Engineer: The target is a DinB superfamily protein from Nocardia amikacinitolerans, with this sequence: MPASSHDILRWQFDLTWSLARYHFDALTPEDFHWEPGPLIWTVHRGADGNWRPDWAEVEPDPIPVPTVAWLTWHIDWWWSTALAHIEGRTPTPREEVFWAGDAALTRLDDLRVGWSTALEAADPDAPAAYPWPADAGLTVTHLAAWVNAELMKNAAEIGQLRLLRAASLACGV

The starting design is a minibinder: MKIKELEIEEYAKSLKEGFKKGEEAEVLAKKDGLIYYADLEKNSVFIEVIDKDGNIKDFTVFKDKVEEWLDKLLS

A model of the two together, with the target as the first chain:
């Protein structure tokens, strides 16, 4: 079957999600907040009871290591933003995207379903103004490629943290 | 668990001293109608600024920027 770029990117998305689920399905509650070192991005219970991520407008140097909790928030933030853009909605501001706690992985699966639906309905040649400026001349197909790249990157980070924690426990740390 | 409410100058001093000692703490201060909450950790401070309507702005200041941020807060 000849495949368009858009078809291949949707196939790649399904593959990426399957690979991510391999690690997500093995996560324990203790994995989410595990800190591999003293300089980290994590989540905090804010004054209103919502889980709020560490955030700085300029990335610190050296770069903090994110926890699994922070990474699942980060996926929720950029993915819900991408979804809002492709659906023509105003995205939720960053400071109003909270970590979903016990529902974090369920939330990501909801985004997967919503994204698959939105991508199937979208014109692959329509302009996309996220994550790059509207005048970059990039399209929904580029956005689909970007989502695959971001998801793959964040899922690998989560998987590595899970494995590092397991290795740390085997060494008695 | 009670968050310690401080005058804004003592808030800044507490964060500087706690940070140097590697202590963790939660402190709160009020300035110009805003509430400043801080959750101090070893290499960063998680900050919430709460306005009179209850809107929250939050951000994290890492150790290399903490004194700069506190100086601006007090100026």
């Amino acid at each position: 079957m000849p495949a368009s770029s858009h078809d291949i990117l949707r196939w790649q998305f399904d593959l990426t999600w399957s690979l991510a689920r391999y690690h997500f399905d093995a996560l324990t509650p203790e994995d989410f907040h595990w800190e591999p070192g003293p300089l980290i991005w994590t989540v905090h219970r804010g004054a209103d009871g919502n889980w709020r991520p560490d955030w700085a407008e300029v990335e610190p140097d050296p770069i903090p290591v994110p926890t699994v909790a922070w990474l699942t928030w980060h996926i929720d933030w950029w993915w819900s933003t991408a979804l809002a853009h492709i659906e023509g909605r105003t995205p939720t501001p960053r400071e109003e995207v909270f970590w979903a706690g016990d529902a974090a992985l369920t939330r990501l699966d909801d985004l997967r379903v919503g994204w698959s639906t939105a991508l199937e309905a979208a014109d692959p040649d329509a302009p996309a103004a996220y994550p790059w400026p509207a005048d970059a001349g990039l399209t929904v197909t580029h956005l689909a490629a970007w989502v695959n790249a971001e998801l793959m990157k964040n899922a690998a980070e989560i998987g590595q943290l899970r494995l590092l924690r397991a290795a740390s426990l085997a060494c008695g740390v | 668990m009670k968050i310690k409410e401080l005058e804004i100058e003592e808030y800044a001093k507490s964060l500087k001293e706690g940070f140097k000692k590697g202590e963790e703490a939660e402190v709160l201060a009020k300035k110009d109608g805003l509430i400043y909450y801080a959750d101090l950790e070893k290499n960063s401070v998680f900050i919430e600024v709460i306005d009179k309507d209850g809107n929250i702005k939050d951000f994290t200041v890492f150790k290399d920027k903490v004194e700069e941020w506190l100086d601006k807060l007090l100026s």

Analyst: All the structures and outcomes we discuss are computed predictions, not measurements.

Engineer: The first candidate makes two substitutions in the binder's fourth strand. Do F59M and F62H leave binding intact?

Analyst: No, they are predicted to impair it severely. Binder F59 only grazes target W55, but F62 nestles against target L39, W41, P60 and P64. The variant has no reliable docked position. Putting polar histidine on that hydrophobic patch is the likelier cause, though the pair cannot settle it.

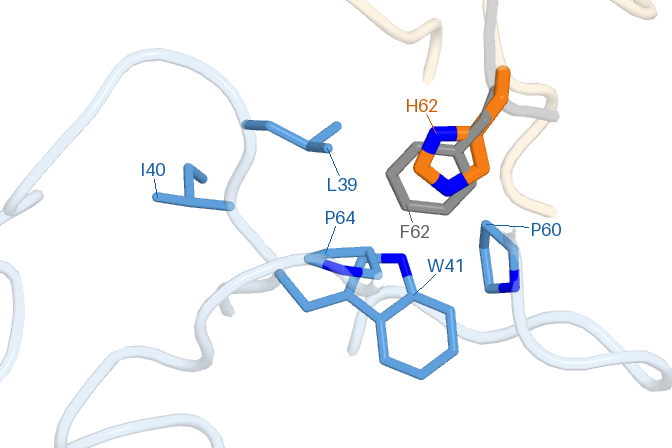
F62H beside target L39, I40, W41, P60 and P64, with the old side chain gray, the new one orange and target residues blue. Dashes in these pictures mark polar contacts in a single prediction; only those that persist from model to model count as bonds in the text.

Engineer: Does F62H alone bind the target more tightly than the running best, still the starting design?

Analyst: No, far less tightly in the prediction, again without a dependable pose. This substitution is enough to do the damage. Histidine keeps a flat ring, but it is smaller and its nitrogens need polar partners, so the target's leucine, tryptophan and prolines probably favor phenylalanine's larger nonpolar face.

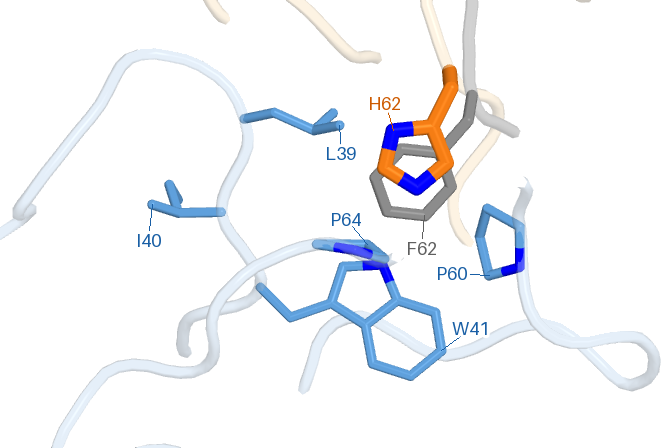
F62H with target L39, I40, W41, P60 and P64.

Engineer: Is E41K with E48L, in the second and third strands, harmful or helpful to the complex?

Analyst: Very harmful, as modelled, and the binder's placement becomes uncertain. Binder E41 just brushes target I40 and H44. Binder E48 lies against target G46, hydrogen-bonds to the backbone of A47 and forms a salt bridge with R52, although it sits near the like charge of target D48. Leucine can make neither polar bond, which makes it the suspect.

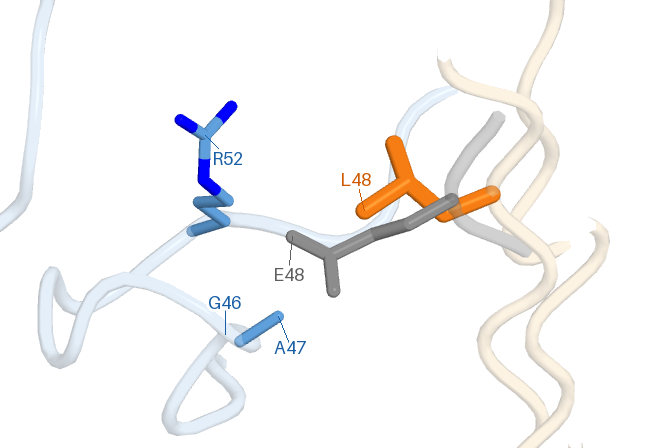
E48L, laid onto the earlier design's pose, with target G46, A47 and R52.

Engineer: Does E41K by itself leave binding intact?

Analyst: Yes, and it improves predicted binding, so it becomes the running best. Lysine forms a salt bridge with target E35, a plausible source of the gain. Binder N43 also settles against target L39, while binder E24 comes near the like charge of E35. This points to E48L as the trouble in the previous pair.

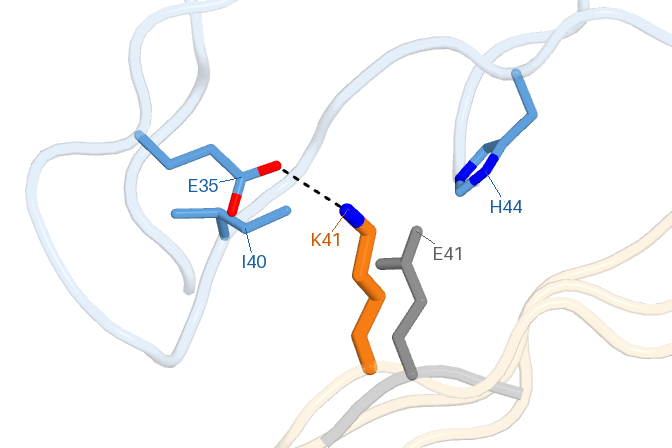
E41K with target E35, I40 and H44.

Engineer: Does the variant with F46Y in the third strand and D64S in a loop bind more tightly than the running best?

Analyst: No, it is predicted to bind much less tightly. Tyrosine rests against target H44 and R52 just as phenylalanine does, and binder position 64 has no lasting contact either way. The contacts don't explain the loss, and neither substitution can be blamed alone.

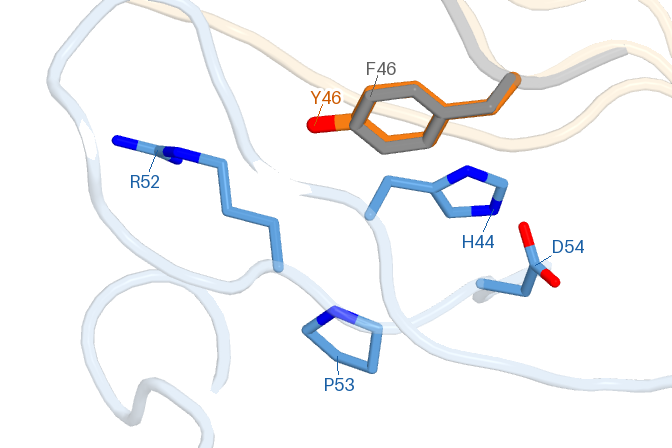
F46Y with target H44, R52, P53 and D54.

Engineer: Is S44R, in the binder's third strand, harmful or helpful?

Analyst: Neither; it is computed to be roughly neutral and is not kept. Serine hardly reaches target I40, whereas arginine lies against I40 and D54 and makes a salt bridge with D54. Binder D58 gains a salt bridge and a backbone hydrogen bond with target R94. However, binder K41 loses its bridge to target E35, and binder E24 leaves that charge too. The gains and losses may cancel.

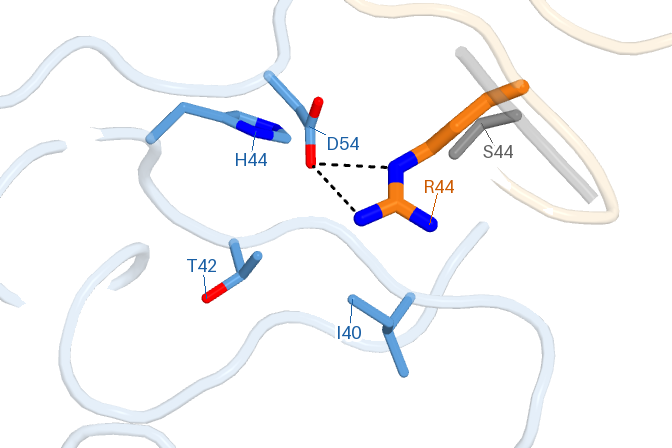
S44R with target I40, T42, H44 and D54.

Engineer: Does S44R together with D39Q, in the second strand, leave binding intact?

Analyst: Yes, and predicted binding improves, so both join E41K in the running best. Binder D39 touches and hydrogen-bonds to target H44, while the longer, neutral glutamine bonds to the backbone of target R45 instead. Binder R44 again pairs with target D54, binder D58 engages target R94, and binder Y37 now meets target A47. The binder's contacts from K41 and E24 to target E35, and from N43 to target L39, disappear. Since S44R alone is neutral, D39Q appears to tip the balance, though it may need the arginine.

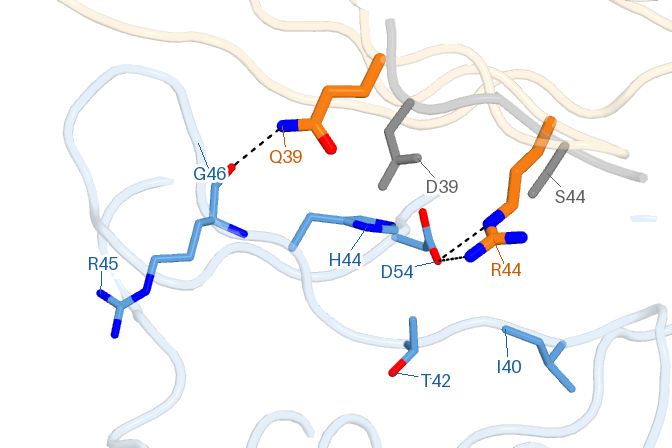
S44R and D39Q with target I40, T42, H44, R45, G46 and D54.

Engineer: Does the F62V and D64K variant bind more tightly than this running best?

Analyst: No, far less tightly by prediction, with no trustworthy pose. Binder D64 has no persistent contact to lose, whereas F62 covers target L39, W41, P60 and P64. Valine is nonpolar but probably too short to span that patch. That fits the histidine result, although D64K could contribute.

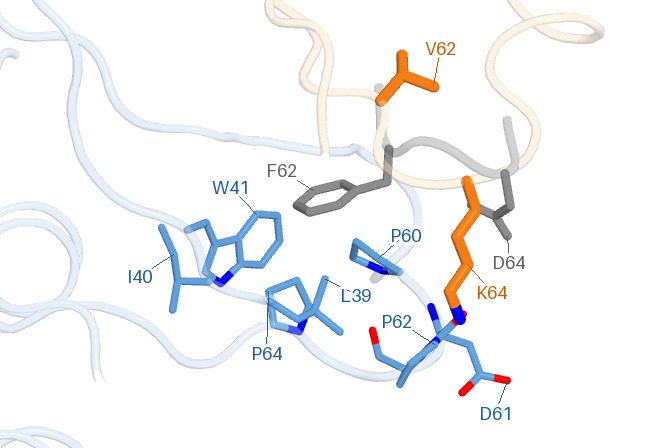
F62V and D64K, laid onto the earlier design's pose, near target L39, W41, P60, D61 and P64.

Engineer: Is R44G harmful or helpful to the complex?

Analyst: Harmful, according to the prediction. Glycine gives up the packing and salt bridge with target D54 and makes no stable contact, though binder N43 regains target L39. Since serine does as well as arginine in the earlier design, the bridge may not be the whole story: glycine's flexibility could also loosen the strand.

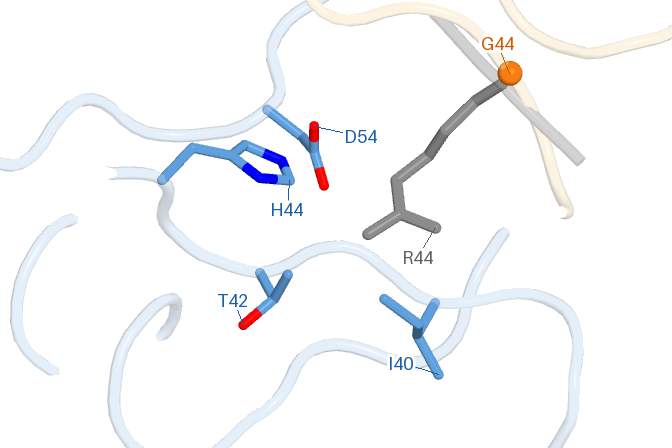
R44G with target I40, T42, H44 and D54.

Engineer: Do E48L and D58N, the latter in the fourth strand, leave binding intact?

Analyst: No, predicted binding is badly impaired, and no convincing pose remains. Binder E48 has a salt bridge to target R52, and binder D58 has bridges to both R52 and R94, so the pair removes the negative charges facing those arginines. Leucine also cannot hydrogen-bond to the target's A47 backbone. E48L is already suspect, so the cost of D58N itself is unknown.

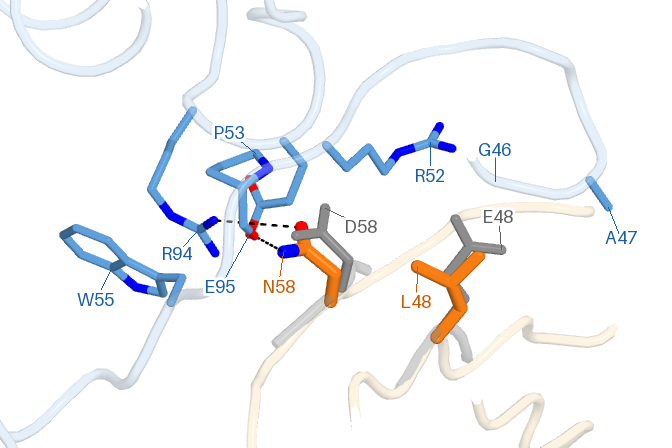
D58N and E48L with target G46, A47, R52, W55 and R94.

Engineer: Does the I47V variant bind more tightly than the running best?

Analyst: No, about as tightly in the model, and the running best stands. Although binder position 47 lies in the third strand between contacting residues, neither isoleucine nor valine keeps touching the target. Both are branched, nonpolar and well suited to a strand.

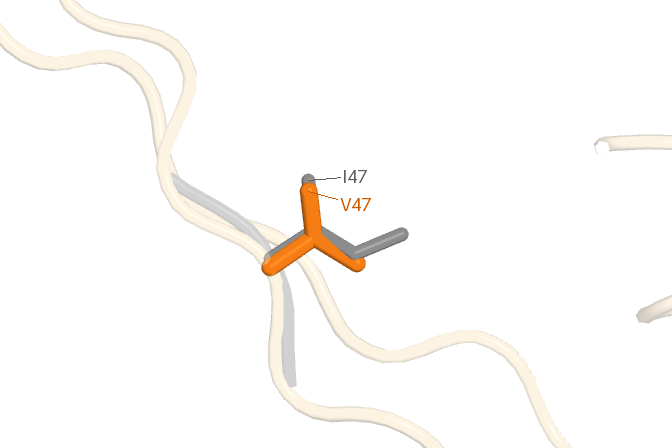
I47V, with no target residue close enough to be drawn.

Engineer: Is E48N harmful or helpful?

Analyst: Helpful, as predicted, and it enters the running best. Asparagine keeps the hydrogen bond to the target's A47 backbone. It gives up the salt bridge with target R52 but also ends the repulsion from target D48, and binder F46 takes over the contact with target G46. The site therefore seems to need a hydrogen-bonding group more than a charge, which would also explain the poor showing of both leucine variants.

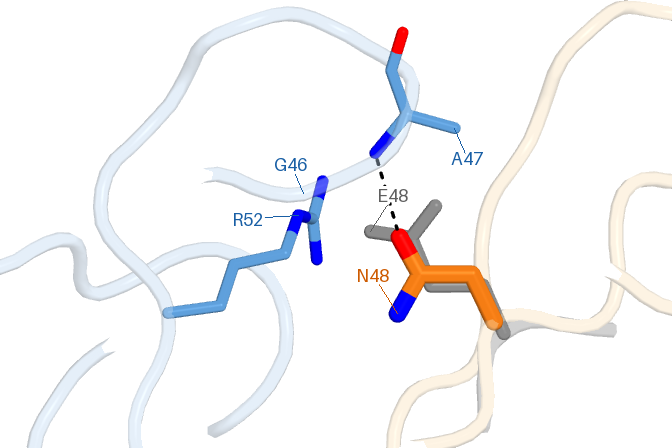
E48N with target G46, A47 and R52.

Engineer: Does D71E, in the binder's second helix, leave binding intact?

Analyst: Yes, predicted binding is essentially untouched, and the substitution is not adopted. The side chain grows longer with the same charge, and neither version has a sustained contact with the target.

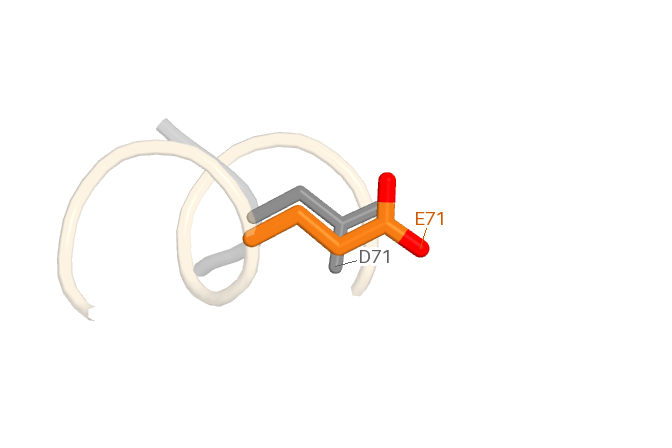
D71E, with no target residue near enough to show.

Engineer: Does the D64E variant bind more tightly than the running best?

Analyst: No, it is expected to bind just as tightly, so D64 stays. Neither acid at this binder loop position holds a target contact. Because the charge is preserved, this says little about the earlier serine and lysine.

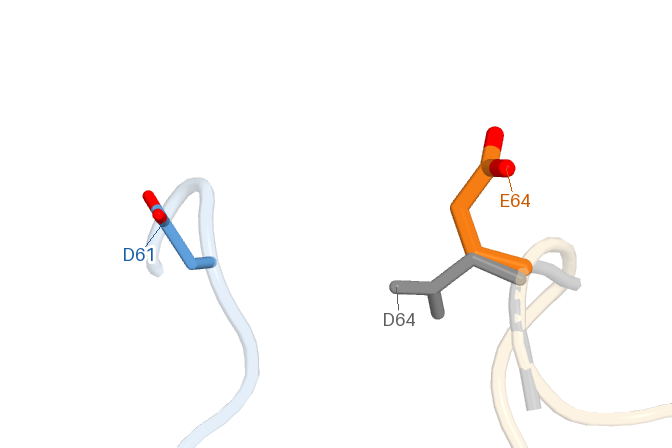
D64E with target D61.

Engineer: Is D64E combined with Y11F, in the first helix, harmful or helpful?

Analyst: Neither; the pair is modelled as roughly neutral and is left out. Both binder positions lack regular target contacts before and after, so removing the tyrosine's hydroxyl apparently takes nothing from the interface.

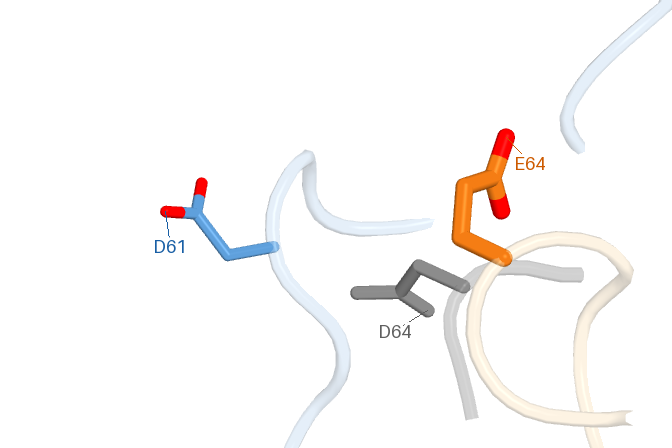
D64E in the paired variant, with target D61.

Engineer: Does E67D, in the second helix, leave binding intact?

Analyst: Yes, it is essentially unchanged in the prediction, as is the running best. The shorter acid keeps the charge and, like the glutamate, forms no lasting contact with the target.

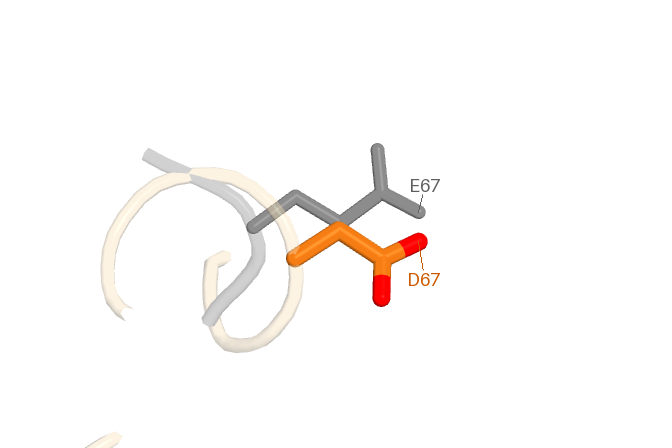
E67D, with no target residue within drawing range.

Engineer: Does the R44E variant bind more tightly than the running best?

Analyst: No, it is predicted to bind far less tightly, and its docking is unreliable. Binder R44 lies against target D54 in a salt bridge. Glutamate would face that aspartate with a like charge, probably turning attraction into repulsion.

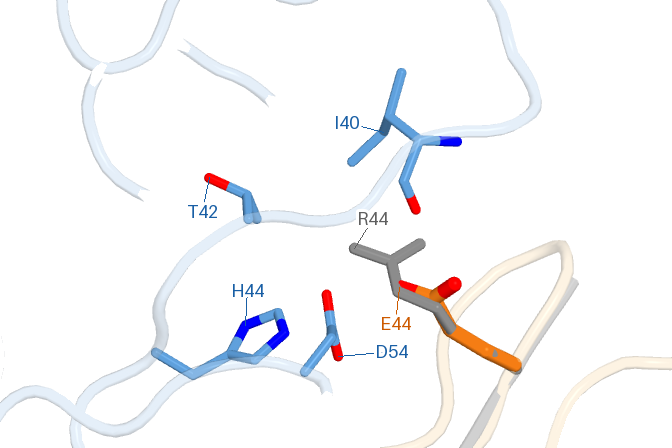
R44E, laid onto the earlier design's pose, with target I40, T42, H44 and D54.

Engineer: Is R44Y harmful or helpful to the complex?

Analyst: Strongly harmful, as computed. Tyrosine rests against target I40 and H44 but loses arginine's hold on D54. Given serine's earlier result, the missing charge may not explain it all; a rigid, bulky ring may also fit poorly here. New packing does not guarantee a better design.

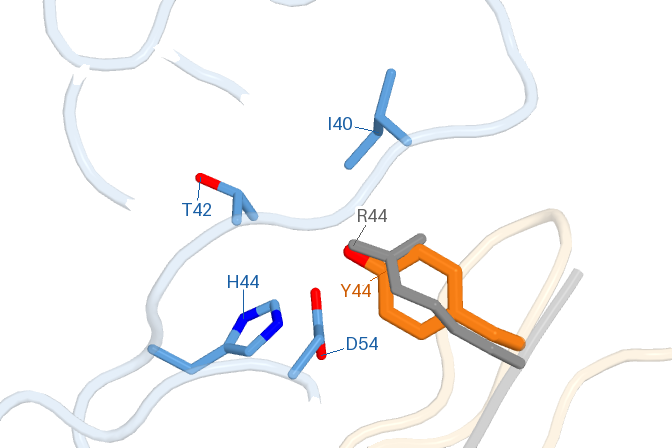
R44Y with target I40, T42, H44 and D54.

Engineer: Which design is best overall?

Analyst: The one carrying D39Q, E41K, S44R and E48N. It is predicted to bind far better than the start, with a confidently modelled interface. Its sequence is: MKIKELEIEEYAKSLKEGFKKGEEAEVLAKKDGLIYYAQLKKNRVFINVIDKDGNIKDFTVFKDKVEEWLDKLLS

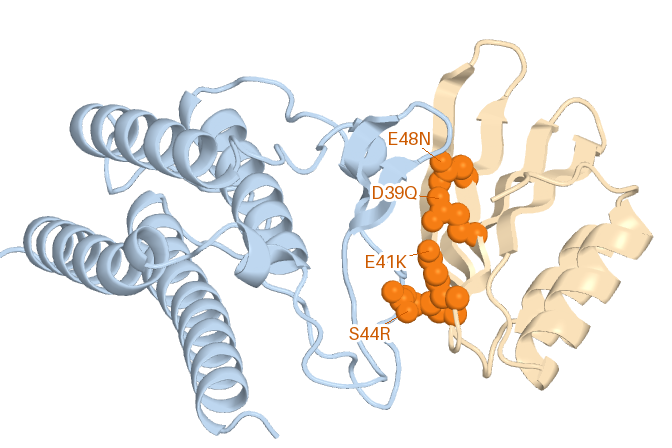
The whole final complex, with the target pale blue, the binder pale orange and side chains that differ from the start as orange spheres.

Engineer: What does this target want from a binder?

Analyst: The predictions favor a large nonpolar ring at binder position 62, covering target L39, W41, P60 and P64. They favor neutral amides at binder positions 39 and 48, bonding to the target backbone at R45 and A47. At binder position 44 they favor arginine facing target D54, although serine does as well before D39Q. Lysine at binder position 41 helps when introduced, but its bridge to target E35 is absent from the final complex.

The rest of the modelled interface is not tested by any single substitution. Binder F46 lies against target H44, G46 and R52, binder I56 against target D48 and R52, and binder Y37 against target A47. Binder D58 pairs with target R52 and R94. Binder T60 hydrogen-bonds to target D54 and, backbone to backbone, to W55, while binder N43 bonds to the target's P38 backbone.

Conservative substitutions at binder positions 11, 47, 64, 67 and 71 make little predicted difference. The predictions argue against histidine at 62 and against glycine, glutamate or tyrosine at 44. Leucine at 48 also looks costly, and F62V, F46Y and D58N call for caution, though each of these appears only alongside another substitution.